User: The target is the phosphohistidine phosphatase SixA from Sandaracinus amylolyticus.

Target sequence: MPILVVRHGEAMAAHGNDEERVLSLRGRDEARAIASALSLRGMVPAMMIASPLVRAVQTAELLAQGLGYAGLISVDRAFEPHGDALRAEHLLTSVPGLVVAVSHEPFVRVITARLTGQASVKSFRTAECALIDGGRVVLRLDPDTA

Starting binder: MKEDEKFSDKVLIILYQKDKEEAILIKKKHSGTLKELLKEVKKIAKKHNAIDVDVFLVKGDKNIIISFRRFYNIK

Expert: All structures and binding effects discussed here are computed, not measured.

User: What does Ala23Pro + Lys62Gly + Ile64Val do to the binder? Ala23 rests against the target's Met12, while Lys62 and Ile64 have no lasting contacts.

Expert: This design is a better predicted binder and becomes the running best. Pro23 stays on target Met12. Val64 nestles against target Val54 and Val57 and forms a backbone hydrogen bond with Pro52, which binder Asn63 now touches too. Small, flexible Gly62 may help the loop settle there, though no mutation is tested alone.

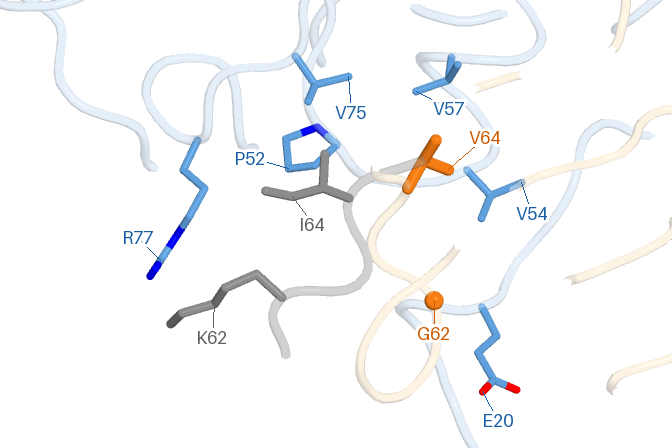
Ile64Val and Lys62Gly near target Pro52, Val54 and Val57, with old side chains gray, new ones orange and target residues blue. The close-ups each come from a single predicted structure, whose polar contacts are dashed; the text goes by what most predictions agree on, which may be fewer bonds.

User: And Val64Met + Arg69Glu? Val64 holds that hydrophobic patch. Arg69 touches target Glu61 and hydrogen-bonds to Gln65, but lies near the like-charged Arg28 and Arg32.

Expert: Predicted affinity is lower, and the binder sits differently. Met64 meets target Glu20 instead of the patch, and Glu69 makes no lasting contact. Methionine may be too long for valine's niche, and glutamate may be repelled by target Glu61.

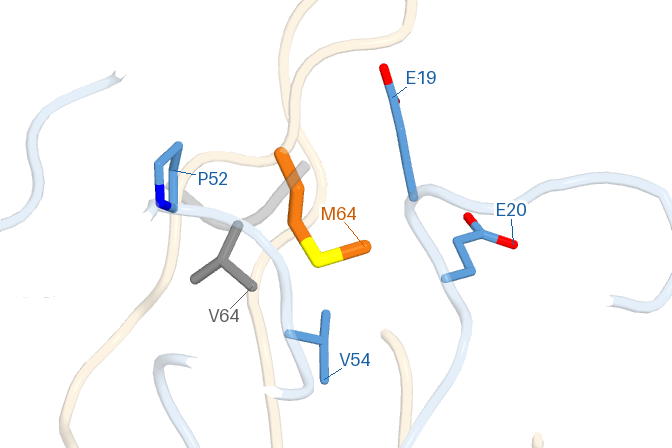
Val64Met near target Glu20, Pro52 and Val54, with the old binder overlaid on the new pose.

User: What about Tyr16Gln + Pro23Val + Asp52Glu? Tyr16 lies against target Leu23, Leu25 and Arg28, hydrogen-bonding to Gln58 and the Leu23 backbone. Pro23 touches target Met12, and Asp52 forms salt bridges with Arg28 and Arg32.

Expert: It is expected to be a much weaker binder. Gln16 keeps the backbone bond but loses target Gln58, Val23 adds contact with Val22, and Glu52 retains the salt bridges. With so much preserved, the contacts hardly explain the size of the drop.

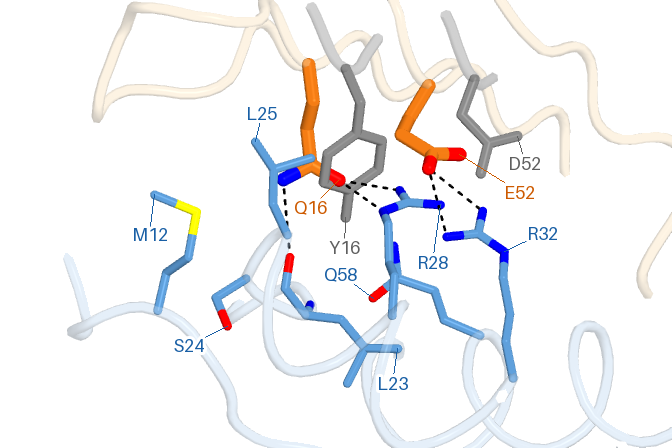
Tyr16Gln and Asp52Glu beside target Leu23, Arg28, Arg32 and Gln58.

User: How does Pro23Val + Lys27Arg + Arg70His fare? Pro23 touches target Met12, Lys27 pairs with Glu20, and Arg70 pairs with Glu61 while bonding to the Ala70 and Gly71 backbone.

Expert: Predicted affinity is about the same, so the running best stays. Val23 and Arg27 preserve the old contacts. His70 lets go, but binder Arg69 takes over the salt bridge to target Glu61, which may compensate.

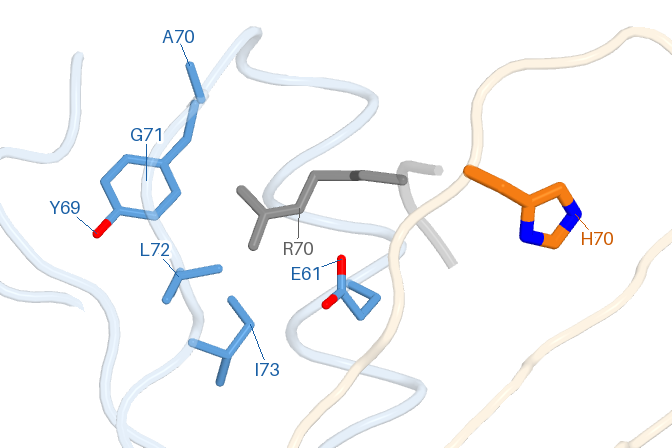
Arg70His near target Glu61, Ala70 and Gly71.

User: Consider Asp54Trp + Asn63Leu + Arg69Val. Asp54, on the third strand, pairs with target Arg28 and hydrogen-bonds to Gln58. Asn63 touches target Pro52, and Arg69 reaches Glu61 and Gln65.

Expert: The design underperforms badly in silico, and the binder repositions. Trp54 leans on target Gln58, Glu61 and Leu62 but cannot form the salt bridge. Leu63 only grazes target Arg77, and Val69 disengages. A bulky ring in place of a small acid plausibly disrupts the fit.

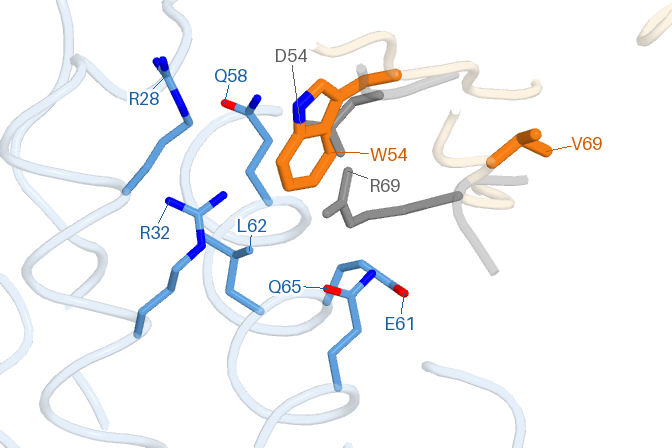
Asp54Trp and Arg69Val near target Arg28, Gln58, Glu61 and Gln65.

User: What happens with Ile14Val + Arg70Leu? Ile14 touches target Val22, and Arg70 holds Glu61 and the Ala70 and Gly71 backbone.

Expert: No real change in affinity is predicted, and the mutations are not kept. Val14 still reaches target Val22. Leu70 loses its contacts, but binder Arg69 again pairs with target Glu61, suggesting that either arginine can fill this role.

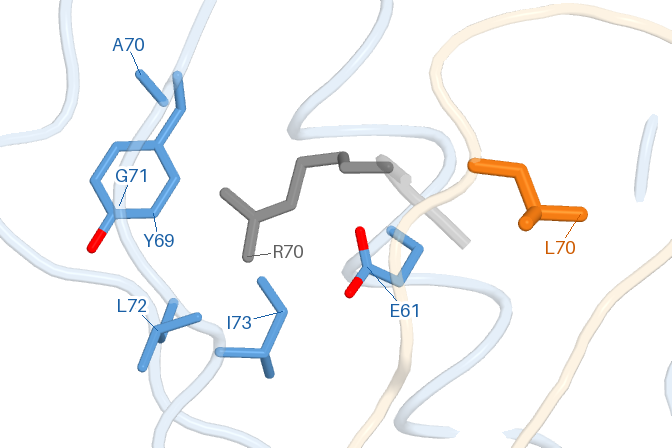
Arg70Leu near target Glu61, Ala70 and Gly71.

User: And Lys10Ile + Arg69Asn? Lys10 has no regular partner. Arg69 contacts target Glu61 and Gln65, close to Arg28 and Arg32.

Expert: This pair is expected to enhance affinity and joins the running best. Asn69 stays against target Glu61, losing the Gln65 bond but also the positive charge near the target's arginines. Binder Asp52 now lies snugly against target Arg28. Relief of repulsion is a likely reason, although Ile10, still out of contact, could help indirectly.

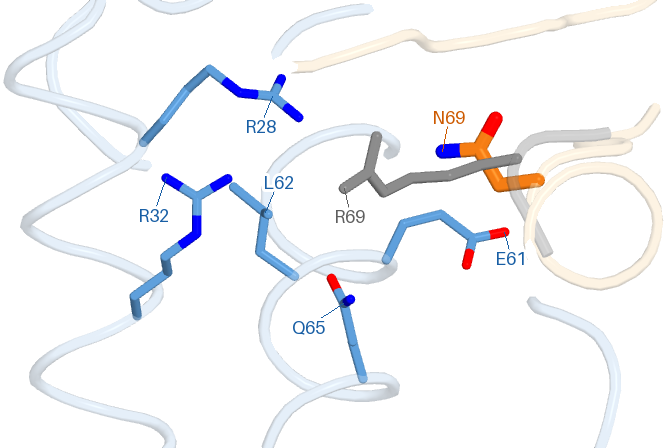
Arg69Asn near target Arg28, Arg32, Glu61 and Gln65.

User: What about Tyr16Phe + Asn63Glu + Asn69Arg? Tyr16 bonds to target Gln58 and the Leu23 backbone, Asn63 touches Pro52, and Asn69 touches Glu61.

Expert: The result is a poorer predicted binder. Phe16 stays against target Leu25 and Arg28 without the hydrogen bonds. Glu63 pairs with target Arg77 but approaches Glu80, and Arg69 is back near the target's arginines. These like-charge encounters may outweigh the new pairing.

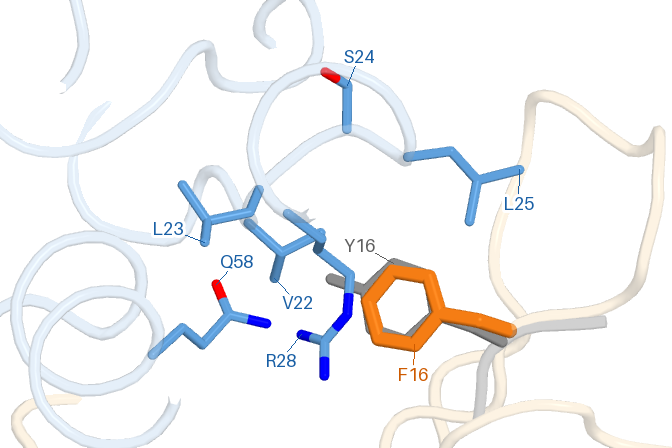
Tyr16Phe beside target Leu23, Leu25, Arg28 and Gln58.

User: How about Asp52Gly + Asn69Glu? Asp52 pairs with target Arg28 and Arg32, and Asn69 rests on Glu61.

Expert: Predicted affinity is far lower. Gly52 merely brushes target Arg28, Glu69 scarcely reaches Glu61, and binder Val64 loses its bond to target Pro52. Removing the arginines' acidic partner probably costs much, and an acid near target Glu61 may add to it.

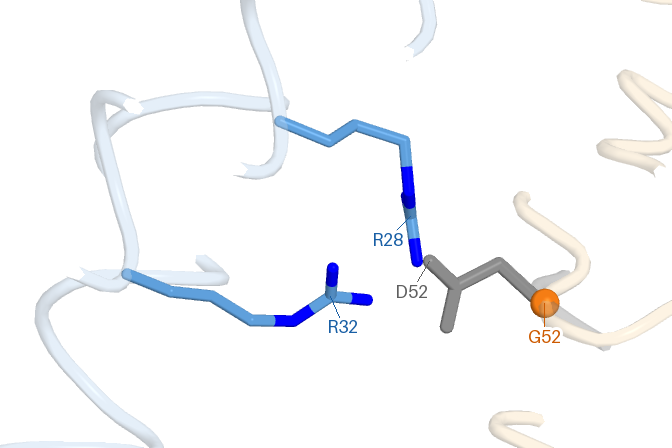
Asp52Gly beside target Arg28 and Arg32.

User: What does Leu12Met + Asp54Ser do? Leu12 touches target Val54, while Asp54 engages Arg28 and Gln58.

Expert: It underperforms the running best in silico. Met12 keeps target Val54, and Ser54 hydrogen-bonds to Arg28 and Gln58. The partners are unchanged, so the likely cost is trading a salt bridge for a bond from an uncharged side chain.

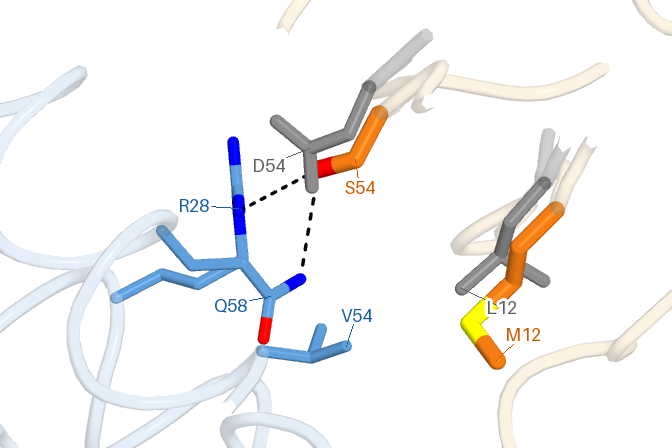
Asp54Ser and Leu12Met near target Arg28, Val54 and Gln58.

User: And Gly62Ala + Phe71Ile? Gly62 skims target Glu20 and Val54, and Phe71 lies against Leu72.

Expert: These mutations are expected to reduce affinity. Ala62 presses on target Glu20, and Ile71 no longer holds Leu72. The loop may need glycine's flexibility, or the lost hydrophobic contact may be responsible.

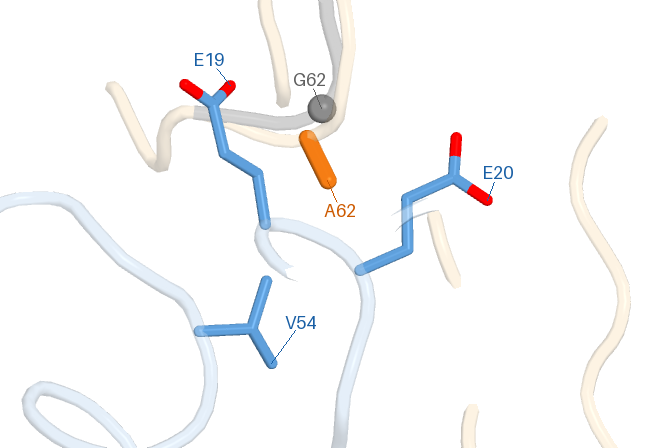
Gly62Ala near target Glu19, Glu20 and Val54.

User: Consider Ile14Tyr + Tyr16Asn, both on the first strand. Ile14 now only grazes target Val22, Val54 and Gln58, while Tyr16 spans Leu23, Leu25, Arg28 and Gln58.

Expert: A much weaker binder is expected, in an altered orientation. Tyr14 meets target Val22, but Asn16 retains just a faint touch on Arg28. Asparagine seems too short and polar to cover this surface, and the bulk at binder position 14 may displace the strand.

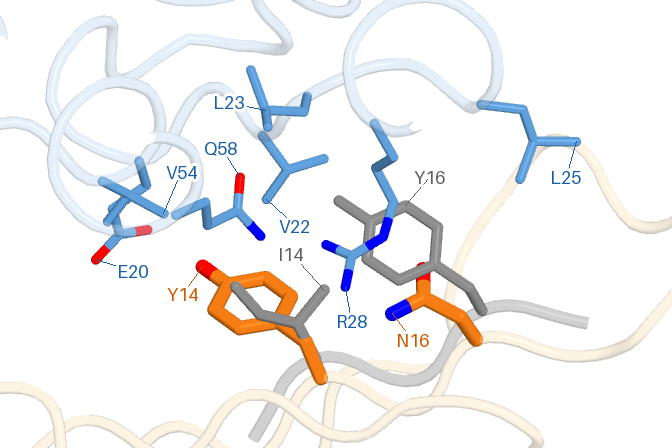
Tyr16Asn and Ile14Tyr near target Val22, Leu23, Leu25, Arg28 and Gln58.

User: What about Lys20Val + Glu21Val + Ser67Tyr? Lys20 and Glu21 lightly touch target Leu25 and Met12, respectively. Ser67 sits against target Glu61 and hydrogen-bonds to it.

Expert: This is a far poorer predicted binder. The new valines remain peripheral, Tyr67 finds no stable partner, and the binder's Asn63 and Val64 lose their links to target Pro52. Tyrosine probably cannot fit where serine does.

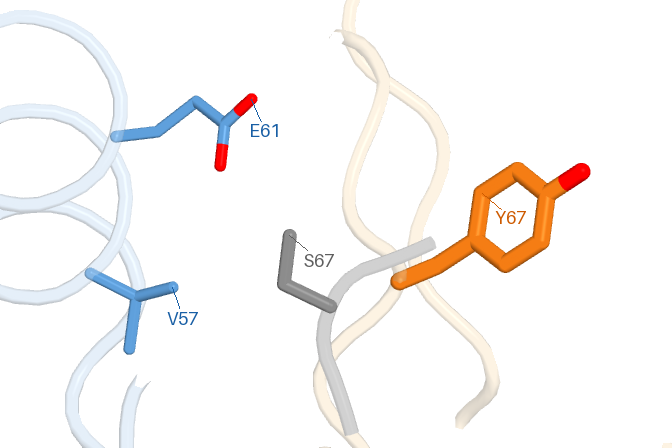
Ser67Tyr near target Val57 and Glu61.

User: How does Tyr16Phe + Asp54Glu + Asp61Lys compare? Tyr16 bonds to target Leu23 and Gln58, Asp54 engages Arg28 and Gln58, and Asp61 brushes Glu20.

Expert: Predicted affinity is lower. Phe16 keeps only target Arg28, Glu54 preserves the salt bridge and hydrogen bond, and Lys61 skims target Asn17, Glu19 and Glu20. Binder Leu12, Pro23 and Asp52 lose packing contacts, perhaps because the longer acid changes the spacing.

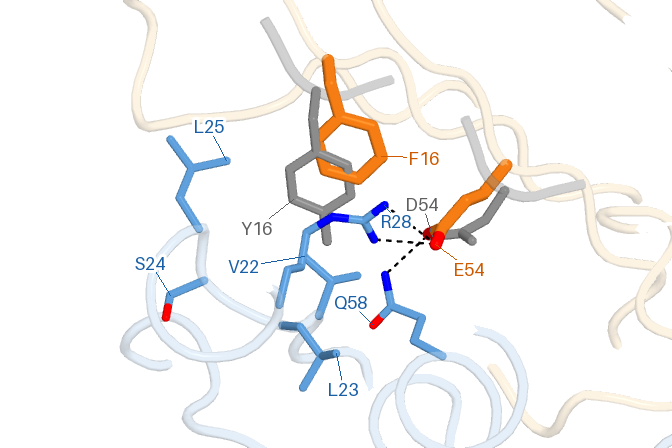
Tyr16Phe and Asp54Glu beside target Leu23, Leu25, Arg28 and Gln58.

User: And Tyr16Ile + Ile65Val? Tyr16 has its contacts with target Leu23, Leu25, Arg28 and Gln58, and Ile65 just reaches Val75.

Expert: The design performs about equally in silico, leaving the running best in place. Ile16 touches only target Arg28, and Val65 still grazes Val75. The contacts do not explain this tolerance, but it suggests that tyrosine's hydrogen bonds are not essential.

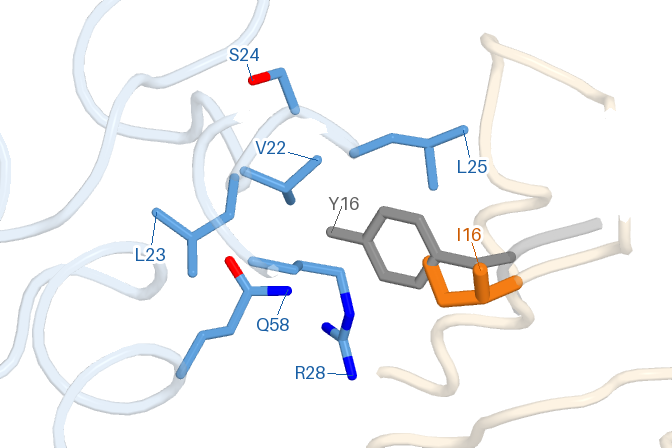
Tyr16Ile beside target Leu23, Leu25, Arg28 and Gln58.

User: What happens with Leu12Met + Phe56Asp? Leu12 touches target Val54, and Phe56 covers Val54, Val57 and Gln58.

Expert: The pair is expected to reduce affinity sharply. The binder moves, Asp56 keeps only target Val54, and Met12 drifts toward Glu20 and Val22. Binder Val64 also loses target Pro52 and Val54. Placing a charge against a hydrophobic patch is the likely problem.

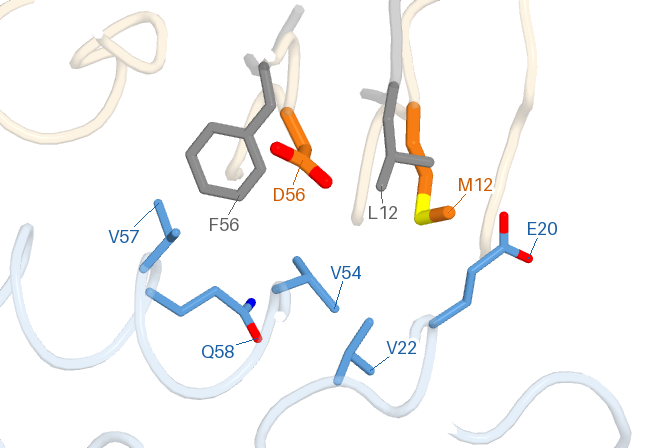
Phe56Asp and Leu12Met near target Val22, Val54, Val57 and Gln58.

User: How about Asp54Ser + Phe71Tyr? Asp54 engages target Arg28 and Gln58, and Phe71 rests on Leu72.

Expert: It underperforms by a wide margin in silico. Ser54 again offers hydrogen bonds without the salt bridge, Tyr71 leaves target Leu72, and binder Asn69 loses target Glu61. The drop exceeds that of the earlier Ser54 design, hinting that Phe71 contributes.

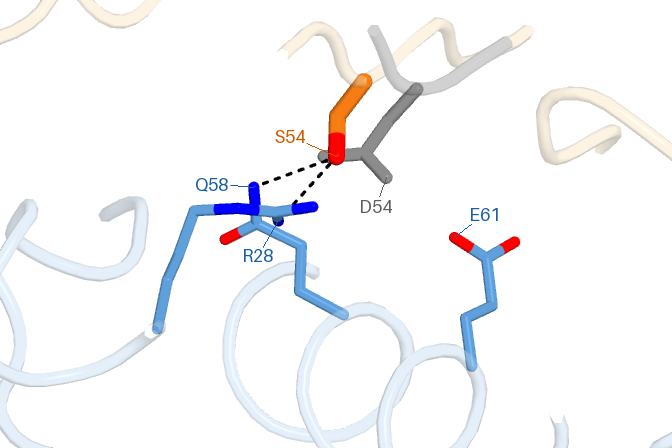
Asp54Ser near target Arg28, Gln58 and Glu61.

User: And Leu12Lys + Lys20Ile + Ser67Ala? Leu12 touches target Val54, Lys20 brushes Leu25, and Ser67 hydrogen-bonds to Glu61.

Expert: This is expected to be a weaker binder. Lys12 leaves target Val54 to pair with Glu20, Ile20 stays peripheral, and Ala67 touches Glu61 without a hydrogen bond. The new salt bridge apparently does not repay those losses.

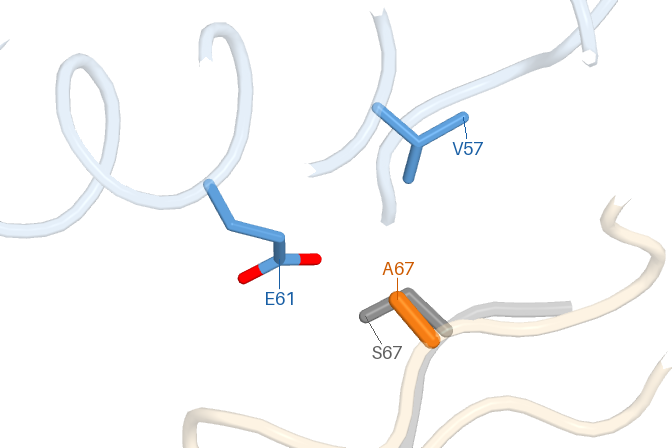
Ser67Ala near target Val57 and Glu61.

User: Which design is best overall?

Expert: The one carrying Lys10Ile + Ala23Pro + Lys62Gly + Ile64Val + Arg69Asn. It is a far better predicted binder than the starting design, with a confidently modelled interface.

Final binder: MKEDEKFSDIVLIILYQKDKEEPILIKKKHSGTLKELLKEVKKIAKKHNAIDVDVFLVKGDGNVIISFNRFYNIK

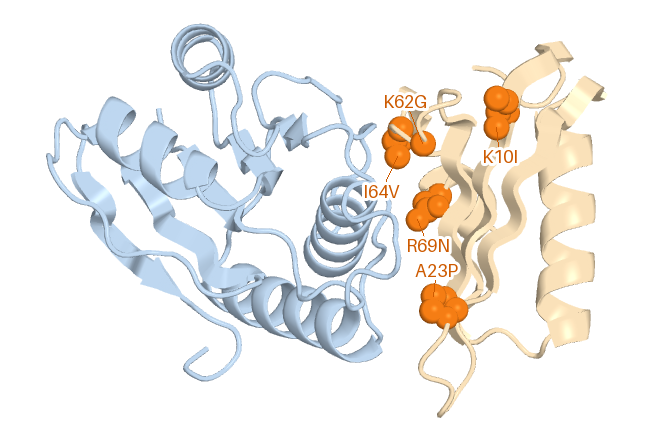
The whole final complex, with the target pale blue, the binder pale orange and side chains that differ from the start as orange spheres.

User: What does this target want from a binder?

Expert: The mutations come in groups, so individual roles are inferred. The predictions favor aspartates at binder positions 52 and 54, facing target Arg28 and Arg32 and, for Asp54, Gln58. They also favor hydrophobic cover for target Val54 and Val57 from binder Leu12, Phe56 and Val64, with Gly62 in the loop that meets the target's Pro52.

Beside target Glu61, small polar side chains such as the binder's Ser67 and Asn69 fare best, and binder Phe71 suits target Leu72. At binder position 16, tyrosine makes the fullest contact and isoleucine appears tolerated, whereas designs with glutamine, asparagine or phenylalanine fall behind. Positions 23 and 70 look more forgiving.

The predictions disfavor removing the binder's acids at 52 and 54, adding bulk at 54, 64 or 67, putting charge on the hydrophobic patch, and leaving either charge at 69, which lies near both the target's arginines and its Glu61.